# Mutating an antibody Fv against hydroxymyristoyl-ACP dehydratase

The target, hydroxymyristoyl-ACP dehydratase from a Flavobacteriales bacterium: MDAACRSLFHVETFAPLTEGRGWQARAVMNEQHPILQGHFPDRPVMPGVAMVQLAGALLSRGLGRPVHLRSSRVIKFLSPLEPATGTVLDLTLRVTGEEGDSVTCDVSGSCGDRAVFSIKGGFGPLPA

The starting Fv, numbered sequentially along each chain: VH: QVQLKQSGPGLVQPSQSLSITCTVSGFSLTSHEVHWVRQSPGKGLEWLGVIWDLGDSTYNTPFTSRLSINKDNSKSQVFFKMNSLQSNDTAIYYCARGGDYDLRALAYWGQGTLVTVSA VL: DILLTQSPVILSVSPGERVSFSCRASQSVSKNLHWYQQRTNGSPRLLIKYASKLESGIPSRFSGSGSGTDFTLSINSVESEDIADYYCQQSGQEIYTFGAGTKLELK

Modelled complex:
Amino acid sequence: MDAACRSLFHVETFAPLTEGRGWQARAVMNEQHPILQGHFPDRPVMPGVAMVQLAGALLSRGLGRPVHLRSSRVIKFLSPLEPATGTVLDLTLRVTGEEGDSVTCDVSGSCGDRAVFSIKGGFGPLPA
Amino acid sequence: QVQLKQSGPGLVQPSQSLSITCTVSGFSLTSHEVHWVRQSPGKGLEWLGVIWDLGDSTYNTPFTSRLSINKDNSKSQVFFKMNSLQSNDTAIYYCARGGDYDLRALAYWGQGTLVTVSA
Amino acid sequence: DILLTQSPVILSVSPGERVSFSCRASQSVSKNLHWYQQRTNGSPRLLIKYASKLESGIPSRFSGSGSGTDFTLSINSVESEDIADYYCQQSGQEIYTFGAGTKLELK
Repeated sequence: MDAACRSLFHVETFAPLTEGRGWQARAVMNEQHPILQGHFPDRPVMPGVAMVQLAGALLSRGLGRPVHLRSSRVIKFLSPLEPATGTVLDLTLRVTGEEGDSVTCDVSGSCGDRAVFSIKGGFGPLPA
Repeated sequence: QVQLKQSGPGLVQPSQSLSITCTVSGFSLTSHEVHWVRQSPGKGLEWLGVIWDLGDSTYNTPFTSRLSINKDNSKSQVFFKMNSLQSNDTAIYYCARGGDYDLRALAYWGQGTLVTVSA
Repeated sequence: DILLTQSPVILSVSPGERVSFSCRASQSVSKNLHWYQQRTNGSPRLLIKYASKLESGIPSRFSGSGSGTDFTLSINSVESEDIADYYCQQSGQEIYTFGAGTKLELK
């Protein structure tokens, strides 16, 4: 699941936020990915789990340690990400707290002006 | 076991290109980044850049115009290419990977590739 | 770029002595400072990560301390196998840098 979902995107940019602790990134959909071709071949839609895993991977790079979404107060999938309406996902990851090995992070993703998803949640290491 | 194995040493003429292949085993290039570091008598250890698990690369500023790092995830290979070599590019070139839990500390290193640029 | 200044250039000690290596950063790197050993003809070997965390498989005679701009690697009882060059590396910024190294030799 995770390895296949990670290949759904290619990251074009990744940079710290200008203010506060966090990062912004631009990721581009791999439109030819088998997951997109197989399930709804005439109208493919990016799976929500793939965008959650992308957020975890970007946060891991920013933190310098592997983290995954472990808990959430809010997860919203506000509109679908589809090749037909846009292939570019812009992400903002804002760290809002830290406790031990875990962080709380607000993630938003948009395609142009259109909000695609948001997460307010805890990210941390997988259990041993 | 995590291993990084580099292609063999090179003798390069001035202004020509250097290509090194780093073949990895014991981990997936979709899950870990690979760094490149060189070591020369004049400048010591010098970080050159990284190719990230998600496929993008970051290069140290002096090398942005002549360095290209690419990979083939299915072959577990990272390709280092540097153009326009001069004599001060003579060095041992390493590929390296961060640790499992401490990604920015370079826990695993290739054996190194000695590159000599003829005068 | 963040400059790392290592001192001294050479440490000459007898076996069993305590030795300390200094690394100073030109600006704060917090705890994003790592230490490597390199023996003759070898690749760098990670010893200490994030200023003070001992890497798995490294003998407990090695320790690290510091934060911000001043960092220390220590060997509390030098053994002959510790003869090597020692380097610090920062990861506090996107572009990593290394110190110039300190050579450890036996008297």

All structures and changes in binding described here were predicted by computation, and none was measured.

Step 1. VH D102N and R104E were made together in CDR-H3 of the starting design, the first reference. D102 had only grazed target G64, while R104 lay against it and hydrogen-bonded to the backbone of target G62. The result was a large predicted loss, and both were dropped. No reliable pose emerged, but glutamate cannot replace arginine as a donor to a backbone carbonyl, which may have contributed.

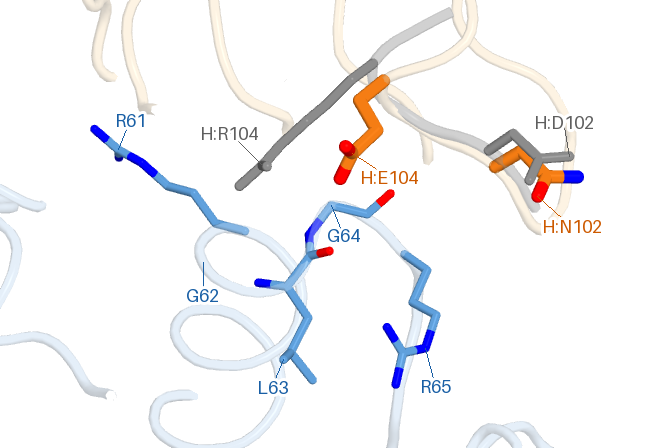
VH D102N and R104E near target G62 and G64, with old side chains gray, new ones orange and target residues blue. Here and below, any dashes link polar atoms that lie close in one sampled model; only those that persist from model to model count as bonds in the text.

Step 2. In CDR-H2, VH G55H was paired with D56F. G55 had brushed target H10, and D56 had rested on target V11 while forming a salt bridge with target R61. The modelled interface deteriorated sharply, so the reference stood. The variant could not be placed with confidence. Losing the charge pair and crowding the loop with two rings were both plausible causes.

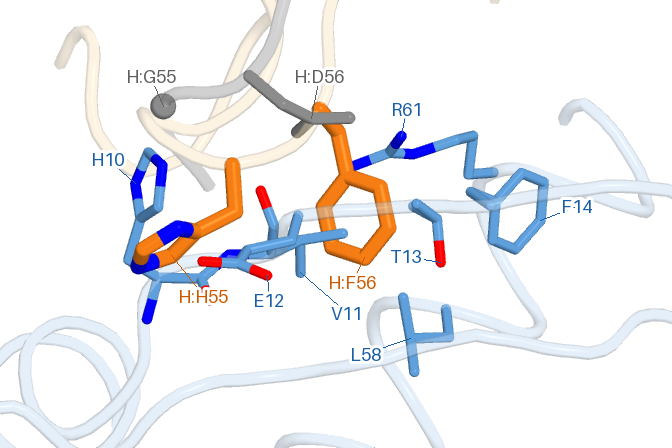
VH G55H and D56F laid onto the reference pose, near target H10, V11 and R61.

Step 3. VH L103Y replaced a CDR-H3 leucine that lay along target loop residues G64, R65 and P66, sharing a backbone hydrogen bond with G64. A predicted gain made this the new reference. Tyrosine kept those contacts and also reached target S60, suggesting that a broad ring covered the loop better than a branched side chain.

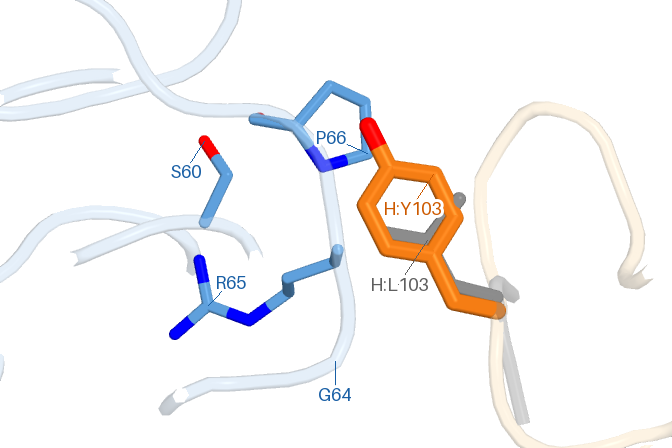
VH L103Y beside target S60, G64, R65 and P66.

Step 4. VH S31M in CDR-H1 came with VH Y101S in CDR-H3. Both old residues had made only glancing contact, S31 with target R6 and Y101 with target G64, R65 and P66. The modelled interface improved, and both mutations were carried forward. M31 settled against target A3 and R6, while S101 skimmed R65 and P66. Methionine's longer reach may have helped, although neither mutation was tested alone.

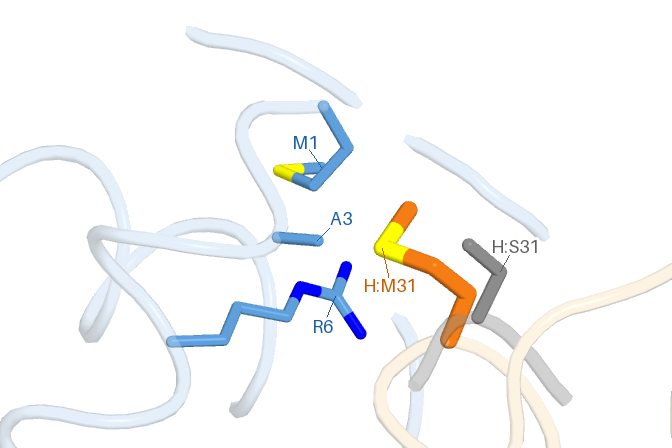
VH S31M beside target M1, A3 and R6.

Step 5. VH Y103P changed the tyrosine that covered target S60, G64, R65 and P66 and made the backbone hydrogen bond to G64. It brought a large predicted loss and was discarded. Proline touched only G64 and R65, and the hydrogen bond disappeared. Its small ring, restricted backbone and lack of an amide hydrogen probably suited this loop poorly.

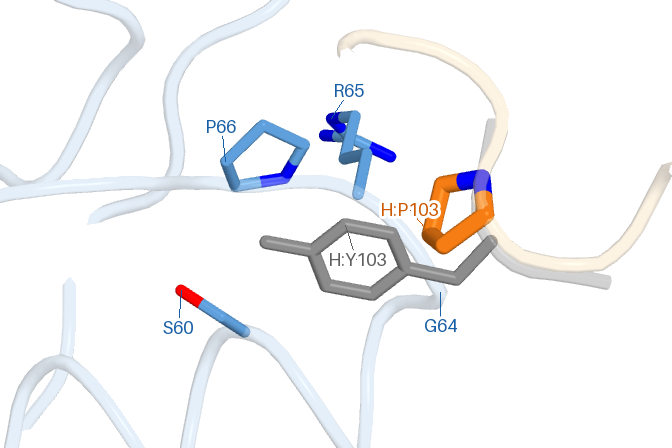
VH Y103P with target S60, G64, R65 and P66.

Step 6. VH E33Y altered a CDR-H1 glutamate with no persistent target contact. The modelled interface improved, and the variant became the reference. Y33 lay against target R61 and hydrogen-bonded to its backbone, though VH Y103 lost contact with target S60. Tyrosine seemed to put an idle position to use by offering both a flat surface and a polar tip.

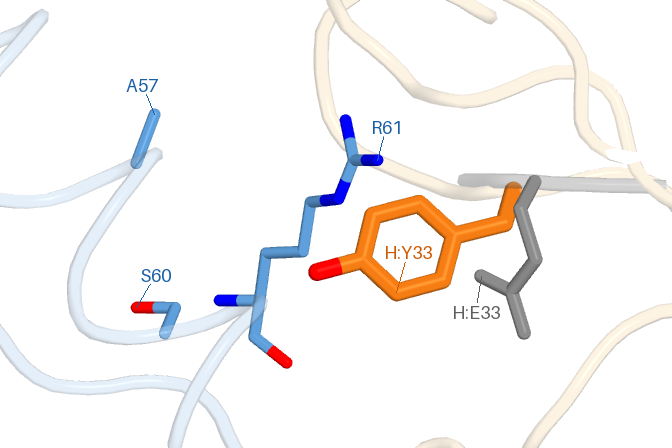
VH E33Y near target A57, S60 and R61.

Step 7. VH L54F exchanged a CDR-H2 leucine that touched target R6, V11 and L58 and shared a backbone hydrogen bond with V11. This gave a predicted gain and was kept. Phenylalanine gave up that bond and the L58 contact, but nestled among target C5, R6, F9, V11, L54 and A57. VH T30 and D53 also gained packing against R6, with T30 adding a hydrogen bond from its backbone. The ring probably filled a largely hydrophobic pocket between the target's helices and strand more completely.

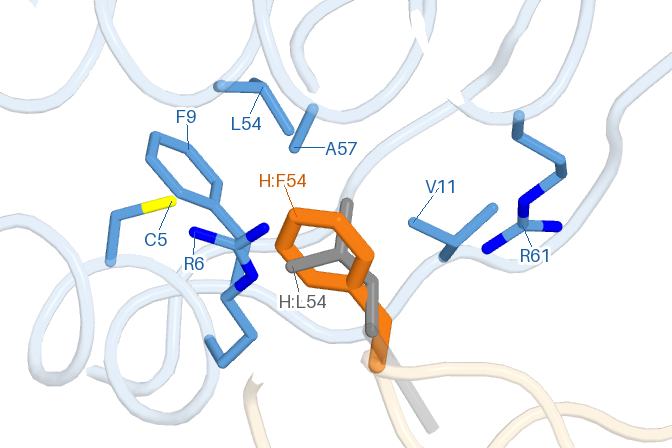
VH L54F among target C5, R6, F9, V11, L54 and A57.

Step 8. VH T30V and F54V changed the threonine that held target R6 and the ring that occupied the pocket. A large predicted loss followed, leaving the reference in place. There was no trustworthy pose to inspect. Valine may have been too short for the pocket, but its effect could not be separated from that of T30V.

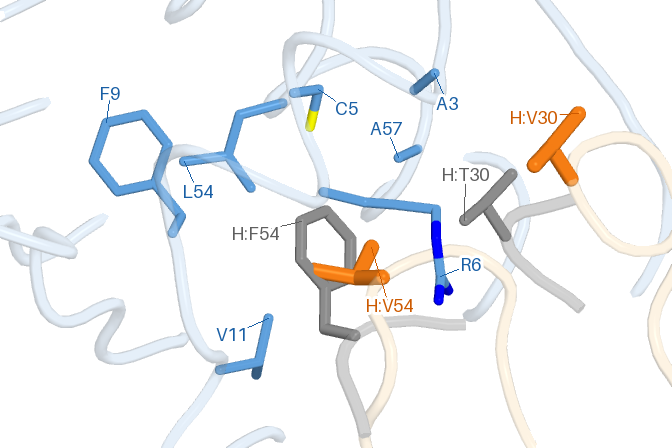
VH T30V and F54V near target R6, F9, V11 and L54.

Step 9. VH D102N was combined with Y103F. D102 had grazed target G64, while Y103 had bonded to the G64 backbone and covered G64 through P66. Predicted binding was essentially unchanged, and neither mutation was kept. N102 remained peripheral, and F103 preserved the loop contacts while adding target S60. The tyrosine hydroxyl therefore looked dispensable, and the tolerance of D102N here pointed to R104E as the likelier cause of the loss in step 1.

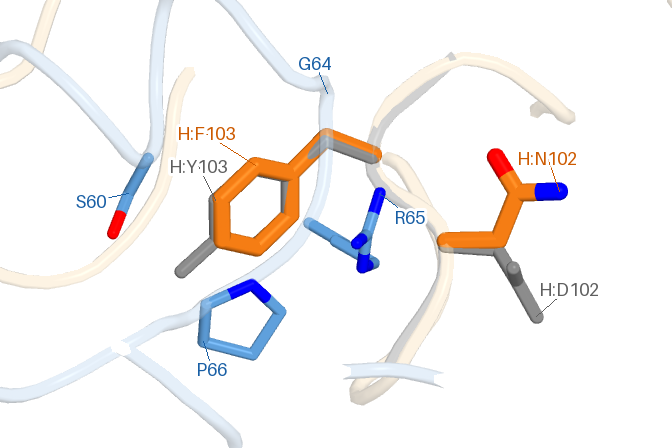
VH D102N and Y103F beside target S60, G64, R65 and P66.

Step 10. VH D100E lengthened a CDR-H3 aspartate that scarcely reached target P66. The modelled interface held steady, and the reference was retained. Glutamate made the same faint contact, so the extra methylene apparently brought the charge to no new partner.

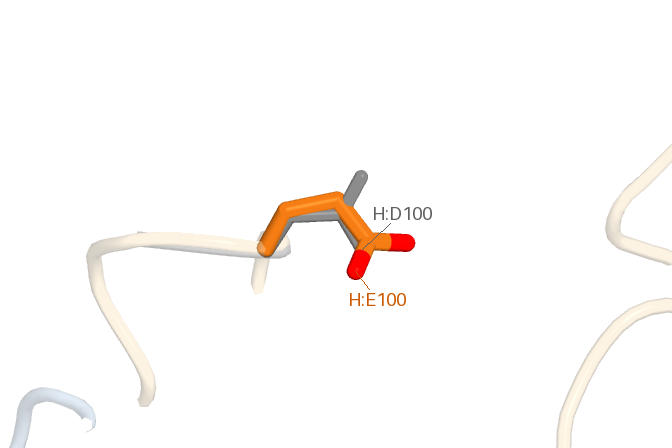
VH D100E, with no target residue close enough to be drawn.

Step 11. VH D102L put a hydrophobic side chain in place of the aspartate at the edge of target G64. With neither a predicted gain nor a loss, it was set aside. Leucine also just brushed G64. Acidic, amide and hydrocarbon side chains had now all been tolerated here, probably because the position engaged so little of the target.

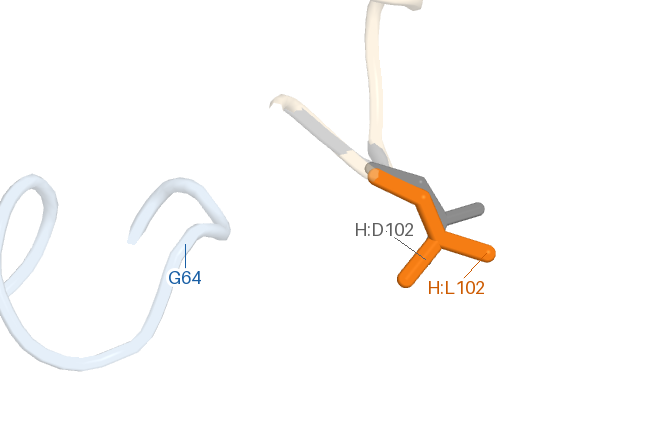
VH D102L near target G64.

Step 12. VH S101P replaced the serine that skimmed target R65 and P66. The prediction hardly moved, so serine stayed. Proline fitted more closely against P66, but that added contact brought no evident benefit. Unlike position 103, this position had no backbone hydrogen bond to the target for proline to disrupt.

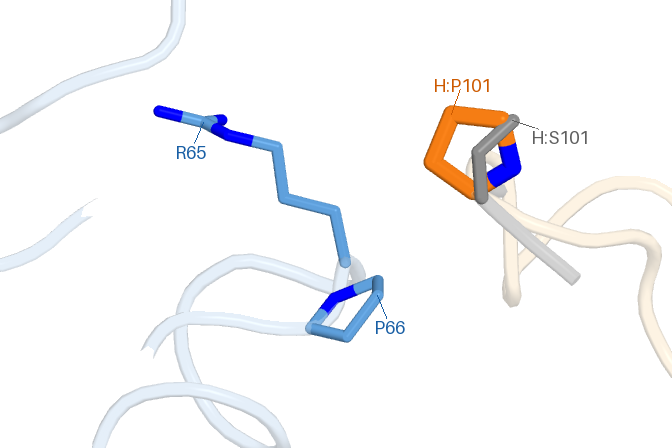
VH S101P beside target R65 and P66.

Step 13. VH M31D was made together with the reversion F54L. In this reference M31 rested on target D2, and F54 filled the pocket. The modelled interface deteriorated, and the pair was rejected. D31 formed a salt bridge with target R6, but VH D53 lost one with target R61. The leucine regained its backbone hydrogen bond to target V11, yet packed against only R6 and V11. In line with step 7, poorer pocket filling may have outweighed the new polar contacts.

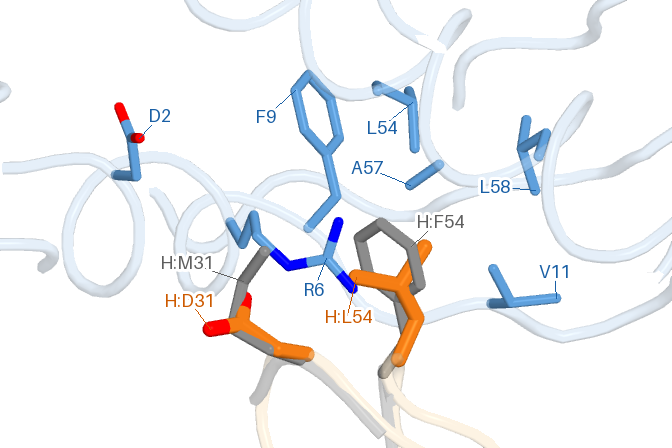
VH M31D and F54L near target D2, R6, F9 and V11.

Step 14. VH F54Y added a hydroxyl to the ring lodged among target C5, R6, F9, V11, L54 and A57. The predicted loss was large, and phenylalanine remained. Tyrosine hydrogen-bonded to target R61 but kept only V11 and A57 from the pocket, while VH T30 and D53 lost their packing against R6. The cost of burying a hydroxyl among nonpolar groups probably displaced the ring.

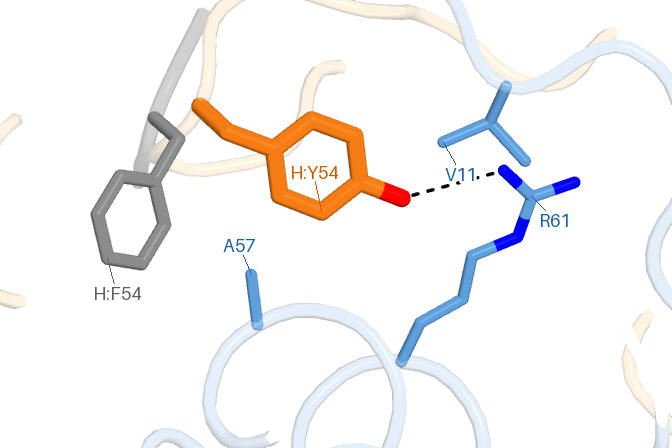
VH F54Y near target V11, A57 and R61, with the reference laid onto the new pose.

Step 15. VH Y103G removed the side chain that covered target G64, R65 and P66, at the position whose backbone bonded to G64. The modelled interface deteriorated severely, and the mutation was dropped. Glycine only grazed target L63 and G64, and the Fv shifted. VH Y33 picked up contacts with target S60, G64 and R65 but lost its hydrogen bond to R61, and VH T30 let go of target R6. A substantial side chain at 103 thus seemed to steady the whole pose.

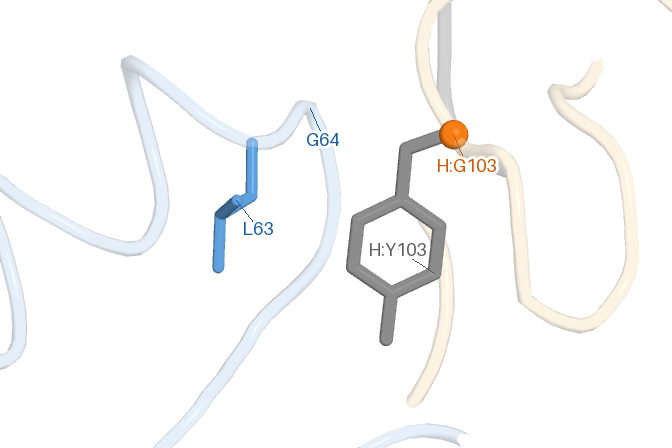
VH Y103G near target L63 and G64, with the reference laid onto the new pose.

Step 16. VL Y50E changed a CDR-L2 tyrosine that had hydrogen-bonded to the target G64 backbone at the start, but by now barely reached it. Predicted binding stayed level, and the reference was kept. Glutamate made no lasting target contact, suggesting that this VL position contributed little by this stage.

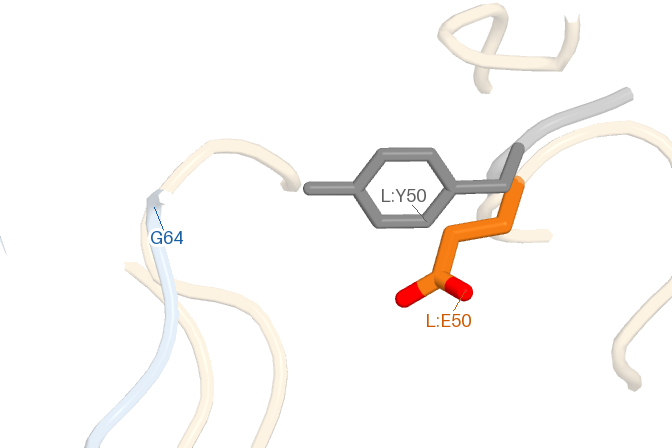
VL Y50E near target G64.

The best design was the reference established in step 7, carrying VH S31M, E33Y, L54F, Y101S and L103Y. It showed a large predicted gain over the start, and its interface was modelled with confidence.

Its sequence: VH: QVQLKQSGPGLVQPSQSLSITCTVSGFSLTMHYVHWVRQSPGKGLEWLGVIWDFGDSTYNTPFTSRLSINKDNSKSQVFFKMNSLQSNDTAIYYCARGGDSDYRALAYWGQGTLVTVSA VL: DILLTQSPVILSVSPGERVSFSCRASQSVSKNLHWYQQRTNGSPRLLIKYASKLESGIPSRFSGSGSGTDFTLSINSVESEDIADYYCQQSGQEIYTFGAGTKLELK

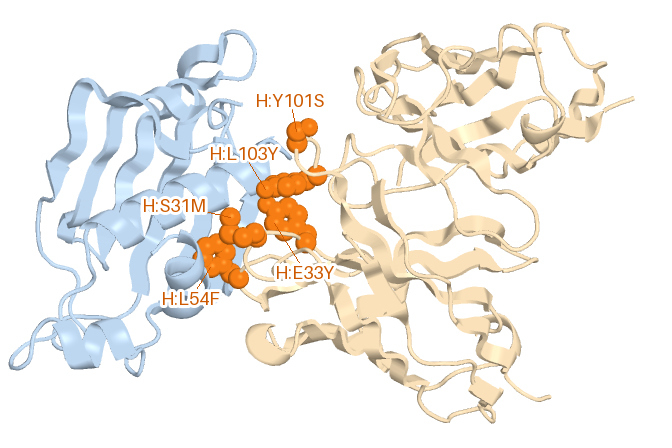
The final complex, with the target pale blue, the Fv pale orange and side chains that differ from the start as orange spheres.

Against this target, the predictions favored an interface carried by VH, with aromatic rings at three mutated positions. Position 54 did best with phenylalanine in the hydrophobic pocket, position 103 with tyrosine or phenylalanine across target G64 to P66 and a backbone hydrogen bond to G64, and position 33 with tyrosine against target R61, which VH W52 also touched. Around them, acidic VH D53 paired with target R6 and R61, and VH D56 with R61. VH T30 and M31 met the target's first helix, and VH R104 bonded to the target G62 backbone.

The predictions argued against tyrosine or smaller aliphatic residues at VH 54, and against proline or glycine at VH 103. They also favored keeping VH G55, D56 and R104, though that evidence came only from paired mutations without reliable poses. Single mutations at VH 100 to 102 and VL 50 made little difference. A new salt bridge or hydrogen bond did not bring a predicted gain when the pocket was left less well filled.